Substitutions in a minibinder against a bacterial metal-binding protein

The target is a bacterial metal-binding protein: MGSVEEYCQRALERGVDGAKVIDPRSVAIAEWVRLKCQFGCPGFGRSHCCPPHTPTPEVTQKVINSYQKAILLHRRITHGIKRREETKQFNEILVRLEMDIFLEGYYKAWSMTSGPCRLCKECDLNNLCKHGMEARPSMEACGVDVYKTARENGFPIQVVKTHEEEQNIFGLILVE

The starting binder is: MSKEEQVEEAKRAAKRVMEKMIKNHGLDYPDRALVRRMLRYAAVEKGWDFDDEDEEDIIDFLLN

Predicted structure:
């Protein structure tokens, strides 16, 4: 059987800063994440990839429990005018990696990205998403406590603060 | 590559992926949604541009 770790290496070659096979049970799900999104995110209710159109924390937990392997991915990005482009590049790497994994036979492969969906100028909530093969909700939109998940899996949480412009973003691929 | 050639290659490629899913990953029976996802991903990988009618015909072929 091909190694899931090979996809971590492939992600690194494609430009992420960290990729690790993790136990899906280490993914921290928390209901308060939904409250933060509802009252602090301007995208709430405006996208197929934002709450309330994404799985609730309870559903997310059940989904994650049905997997045995996942990949947690990480990139350091520049805060400021390049942030959106660098986040887009990261999300494209995740989605393309999901496609690769799926086509190898992992029929349950599914990714959660970073940040809001930006595939359309304005999301058409009256119809099915026209980009359903590429559009993925973020980890946080699904109720994942990203900071806790990354910390518990040994990813760097805080880079040296001499670089105020840097941010760490994360994505998850549920494999099998 | 002509549309007809893309369709025939898509049938073969999807059949190989279906066989992996069944043999190596325990899938019992693929449904239309799974096969459609398979075809859409393969088209991205290969640069195919067959249309929705072709896609549905391929799905019908694979699930018959």

All structures here are modeled, so read every effect on binding as a prediction, not a measurement.

After R40K in the binder's second helix, the predicted affinity is about the same. Lysine rests against target M133 as arginine does and keeps the positive charge. The starting binder remains the incumbent, the best design so far and the one on which the next is built.

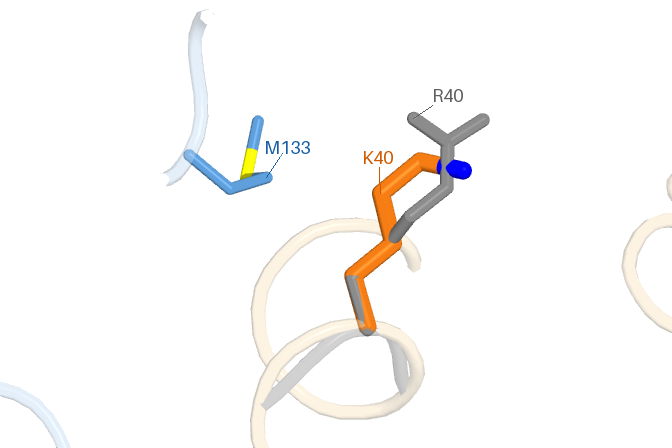
R40K beside target M133, with the old side chain in gray, the new one in orange and the target in blue. In every panel, a dashed line is a polar contact in that particular model; the text counts only contacts that most of the models share.

With Y41D, the binder is predicted to bind far more loosely. The tyrosine, also in the second helix, hydrogen-bonds to target E98 and R136 and packs against M99, F102, L103 and M133. The aspartate design has no reliable pose, but a short acid probably cannot cover this nonpolar patch and may repel E98.

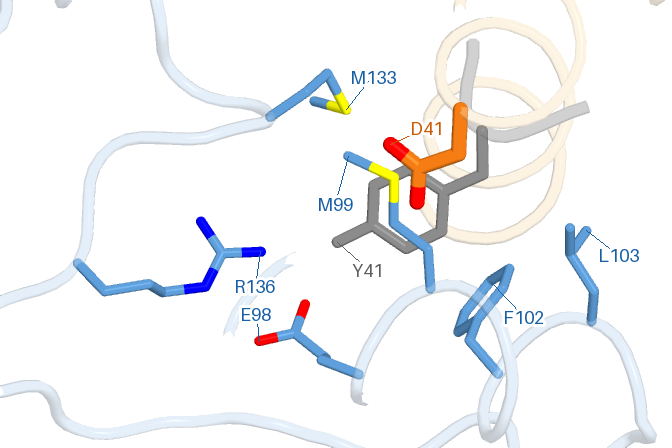
Y41D laid onto the earlier design's pose, with target E98, M99, F102, L103, M133 and R136.

Following L27H and L34I, the modeled complex is less stable. Binder L27, in a loop, touches target Y107, while L34 in the second helix meets both F102 and Y107. The new design cannot be placed with confidence, and neither substitution can be blamed alone.

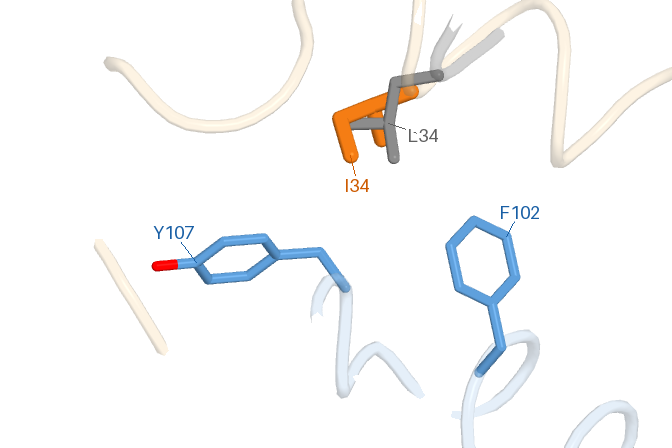
L34I with target F102 and Y107.

Variant R37Y is predicted to be a weaker binder. This second-helix arginine forms a salt bridge with target E98, hydrogen-bonds to the A109 backbone and lies against F102 and M133, though close to the like-charged R136. Tyrosine's placement is uncertain, but it presumably cannot reproduce those polar contacts.

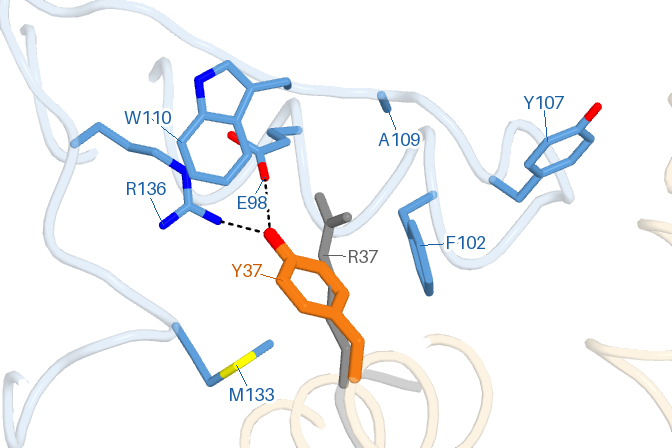
R37Y with target residues including E98, F102, A109 and M133.

After M21F and A42H, the computed affinity is lower. In the first helix, phenylalanine keeps methionine's contacts with target F102, G105 and Y107. In the second, histidine leans on target L103, which alanine only grazes. However, binder K20 loses its salt bridge to target E104, a possible cost of fitting the larger pair.

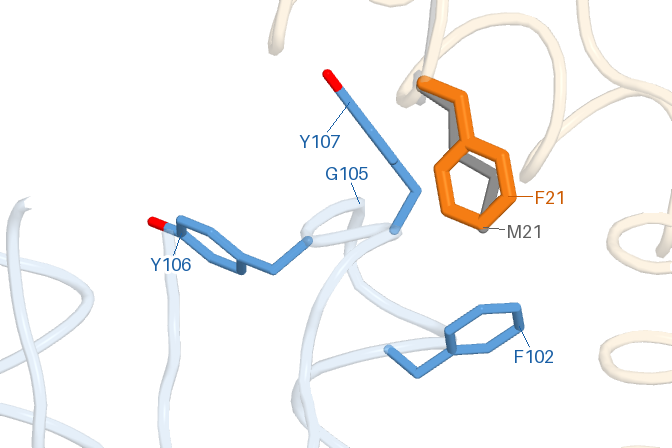
M21F with target F102, G105, Y106 and Y107.

With R40L, binding is expected to be looser. Leucine still touches target M133, and an unfavorable approach of binder E45 to target D100 even disappears, so the contacts do not explain the decline.

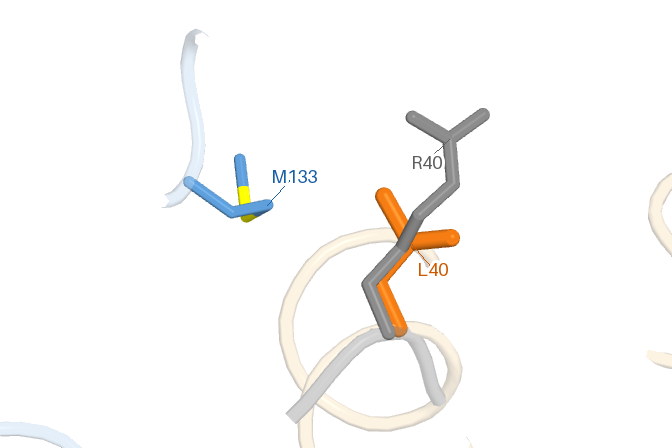
R40L with target M133.

Following E45L, the predicted complex is more stable. Glutamate in the second helix sits near target D100, negative beside negative, whereas leucine packs against target M99. Trading repulsion for a hydrophobic contact likely accounts for the gain. This design becomes the incumbent, carrying L45 forward.

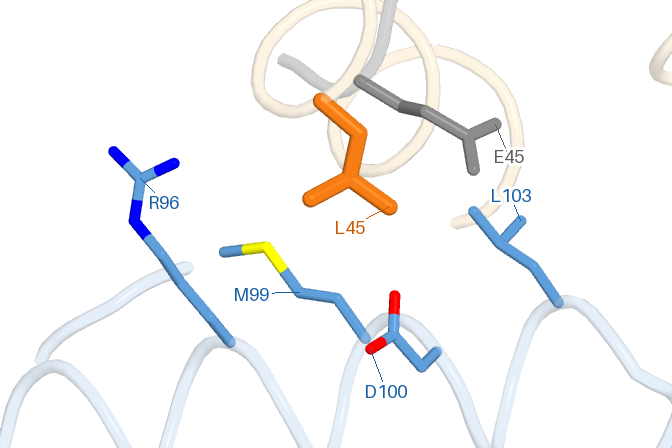
E45L with target R96, M99, D100 and L103.

Variant R37F behaves as a poorer binder in the predictions. The ring contacts target F102, W110 and M133 but gives up the E98 salt bridge and the A109 backbone hydrogen bond. As with tyrosine, an aromatic ring seems an inadequate replacement for arginine.

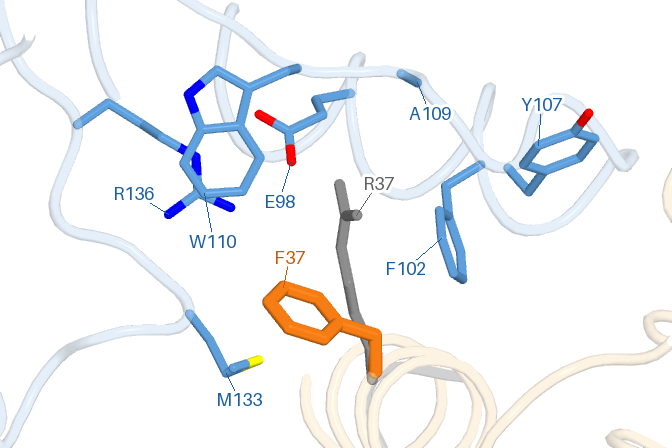
R37F with target residues including E98, F102, W110 and M133.

After N24R, H25Y and V44I, the predicted affinity is higher. In the first helix, N24 has no steady partner, but the longer arginine hydrogen-bonds to the target's E104 backbone and to Y106, against which it also packs. Binder Y25 keeps histidine's contacts with target Y106 and Y107, drops G105 and adds a hydrogen bond to E176. In the second helix, I44 retains target M99 and also reaches E134. The new hydrogen bonds plausibly help, though the credit cannot be divided. All three substitutions pass into the new incumbent.

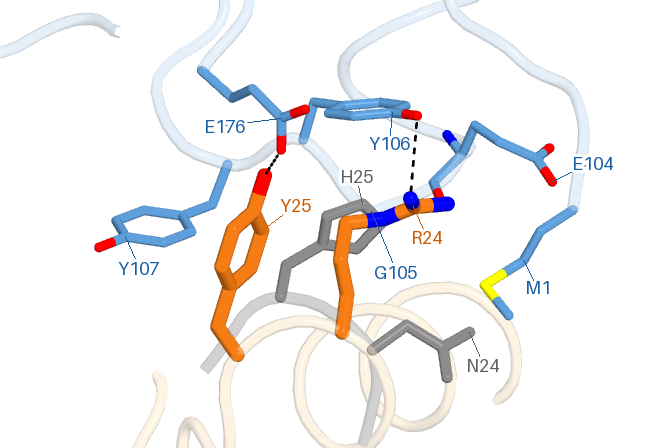
H25Y and N24R with target residues including E104, Y106, Y107 and E176.

With V17W, Y25L and R40A, modeled binding is far looser. In the first helix, tryptophan keeps valine's contact with target L103 and adds packing and a backbone hydrogen bond at F102. Binder A40 still meets target M133. But L25 merely brushes target G105, abandoning Y106, Y107 and E176. Binder K20 also loses target E104, and binder M21 loses target F102. Together, these losses appear to outweigh the gains.

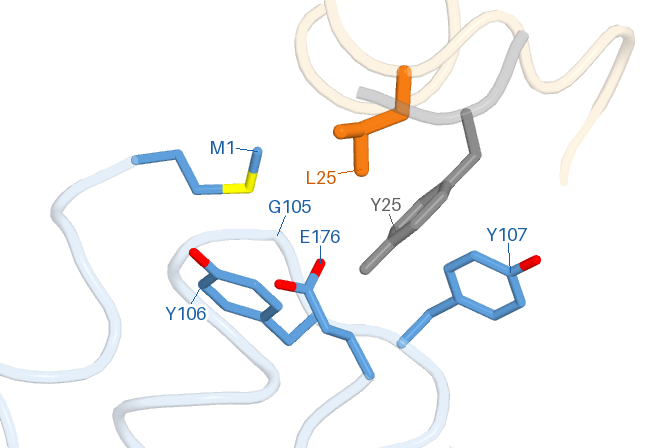
Y25L with target M1, G105, Y106, Y107 and E176.

Following R37I, the complex is predicted to be less stable. Isoleucine keeps the contact with target F102, but its short, nonpolar side chain cannot bond to E98 or A109. This suggests that the trouble at this position goes beyond aromatic bulk.

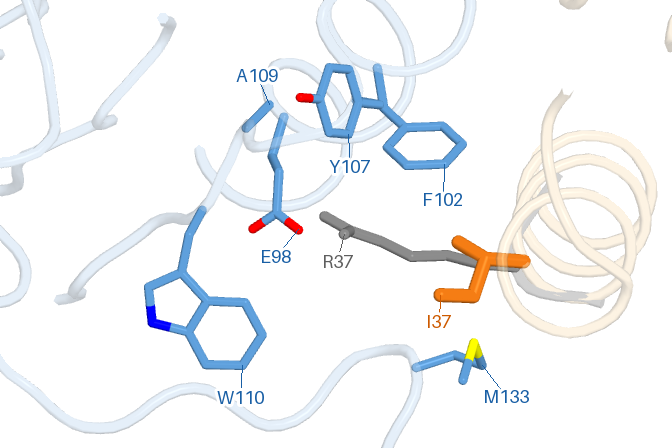
R37I with target residues including E98, F102 and A109.

Variant Y41W with L45D is computed to be a compromised binder. Tryptophan extends tyrosine's packing to target V95 and E134 but forfeits the hydrogen bonds to E98 and R136. Binder L45 lies against target R96 and M99; aspartate touches M99 and L103 and returns an acid to this position. Binder R37 also loses its bond to target A109, and binder I44 leaves target M99. Either substitution could be responsible.

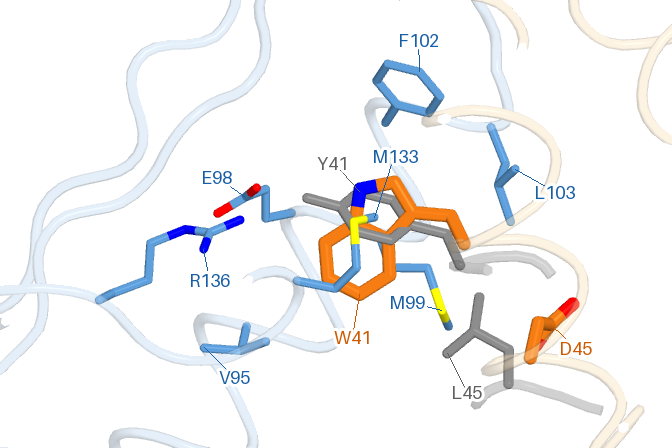
Y41W and L45D with target residues including V95, E98, M99, L103 and R136.

After K23G and R24Q, the expected affinity is lower. Neither lysine nor glycine at binder position 23 makes steady target contact, although glycine may loosen the first helix. Glutamine loses arginine's hydrogen bonds to target E104 and Y106 and only skims M1. Binder Y25 gains contacts with target M1 and G105 but loses its bond to E176. The thinner polar network may explain the result.

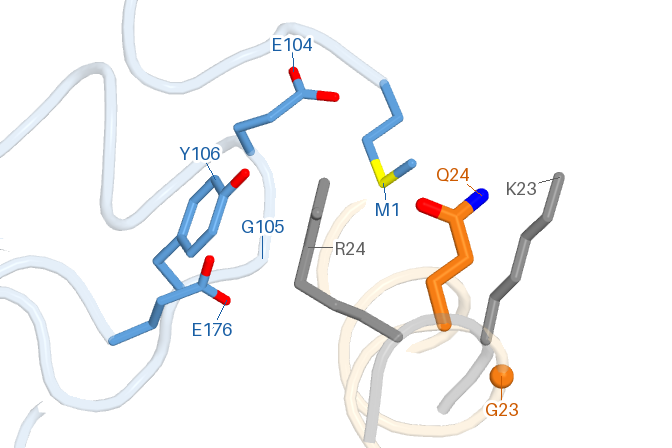
R24Q and K23G with target M1, E104, G105, Y106 and E176.

With R40K, now made on the current incumbent, predicted binding is essentially unchanged. Both long, basic side chains rest on target M133, and the incumbent keeps its arginine.

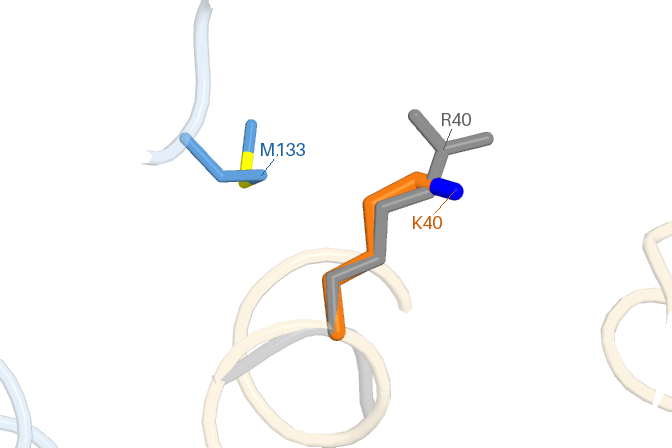
R40K with target M133.

Following R37L and Y41Q, the modeled complex is far less stable. Leucine touches target F102 and M133 but lacks arginine's bonds to E98 and A109. Glutamine keeps only target M99 and F102 from tyrosine's many partners. Both binder links to target E98 vanish at once, which, with the reduced packing, may explain the size of the drop.

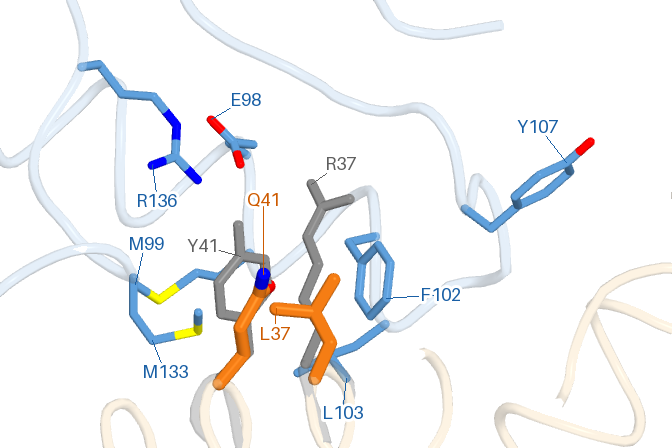
Y41Q and R37L with target residues including E98, M99, F102, M133 and R136.

Variant V17S with L34K is predicted to be an improved binder. Serine stays against target L103, and its hydroxyl allows a new hydrogen bond to that residue's backbone. Lysine keeps leucine's contact with target Y107 but leaves F102. Elsewhere, binder Y29, R37 and M38 gain contacts with target Y107, M133 and L103, respectively, while binder M21 loses target F102 and binder L27 loses target Y107. Even the salt bridge from binder R37 to target E98 goes, so that bond alone may not explain the preference for arginine. The gain could come from either substitution or from the wider repacking, and both are kept.

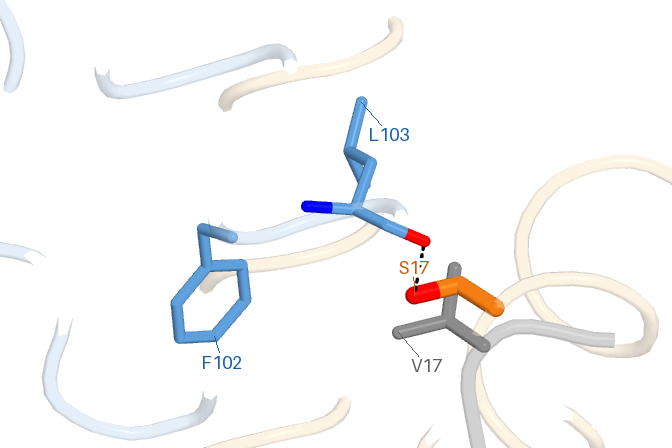
V17S with target F102 and L103.

This last design is the best overall. It carries V17S, N24R, H25Y, L34K, V44I and E45L, has a confidently modeled interface and is predicted to bind far better than the start.

Its sequence is: MSKEEQVEEAKRAAKRSMEKMIKRYGLDYPDRAKVRRMLRYAAILKGWDFDDEDEEDIIDFLLN

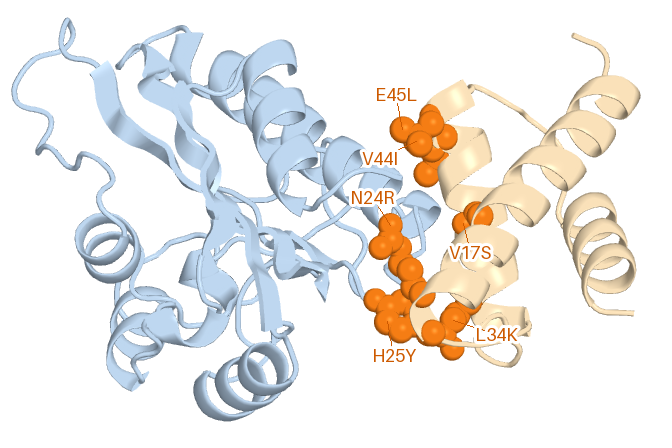
The whole final complex, with the target in pale blue, the binder in pale orange and side chains that differ from the start as orange spheres.

Against this target, the predictions favor a second helix that covers the nonpolar patch of target M99, F102, L103 and M133, using binder M38, Y41, I44 and L45. Tyrosine suits position 41 because it can both pack and hydrogen-bond to target E98 and R136. Position 37 prefers arginine to every aromatic or aliphatic replacement tried, and position 40 accepts either arginine or lysine.

On the first helix, the predictions favor side chains that form polar bonds: binder S17 to the target L103 backbone, K20 to target E104, R24 to target Y106 and the E104 backbone, and Y25 to target E176. Binder M21, Y25, Y29 and K34 meanwhile pack around target Y107. The substitutions at 17, 24, 25, 34 and 44 are supported only in the combinations tried. The predictions argue against an acid at binder position 41 or 45, leucine at 40, and combinations that add bulk while sacrificing existing polar bonds.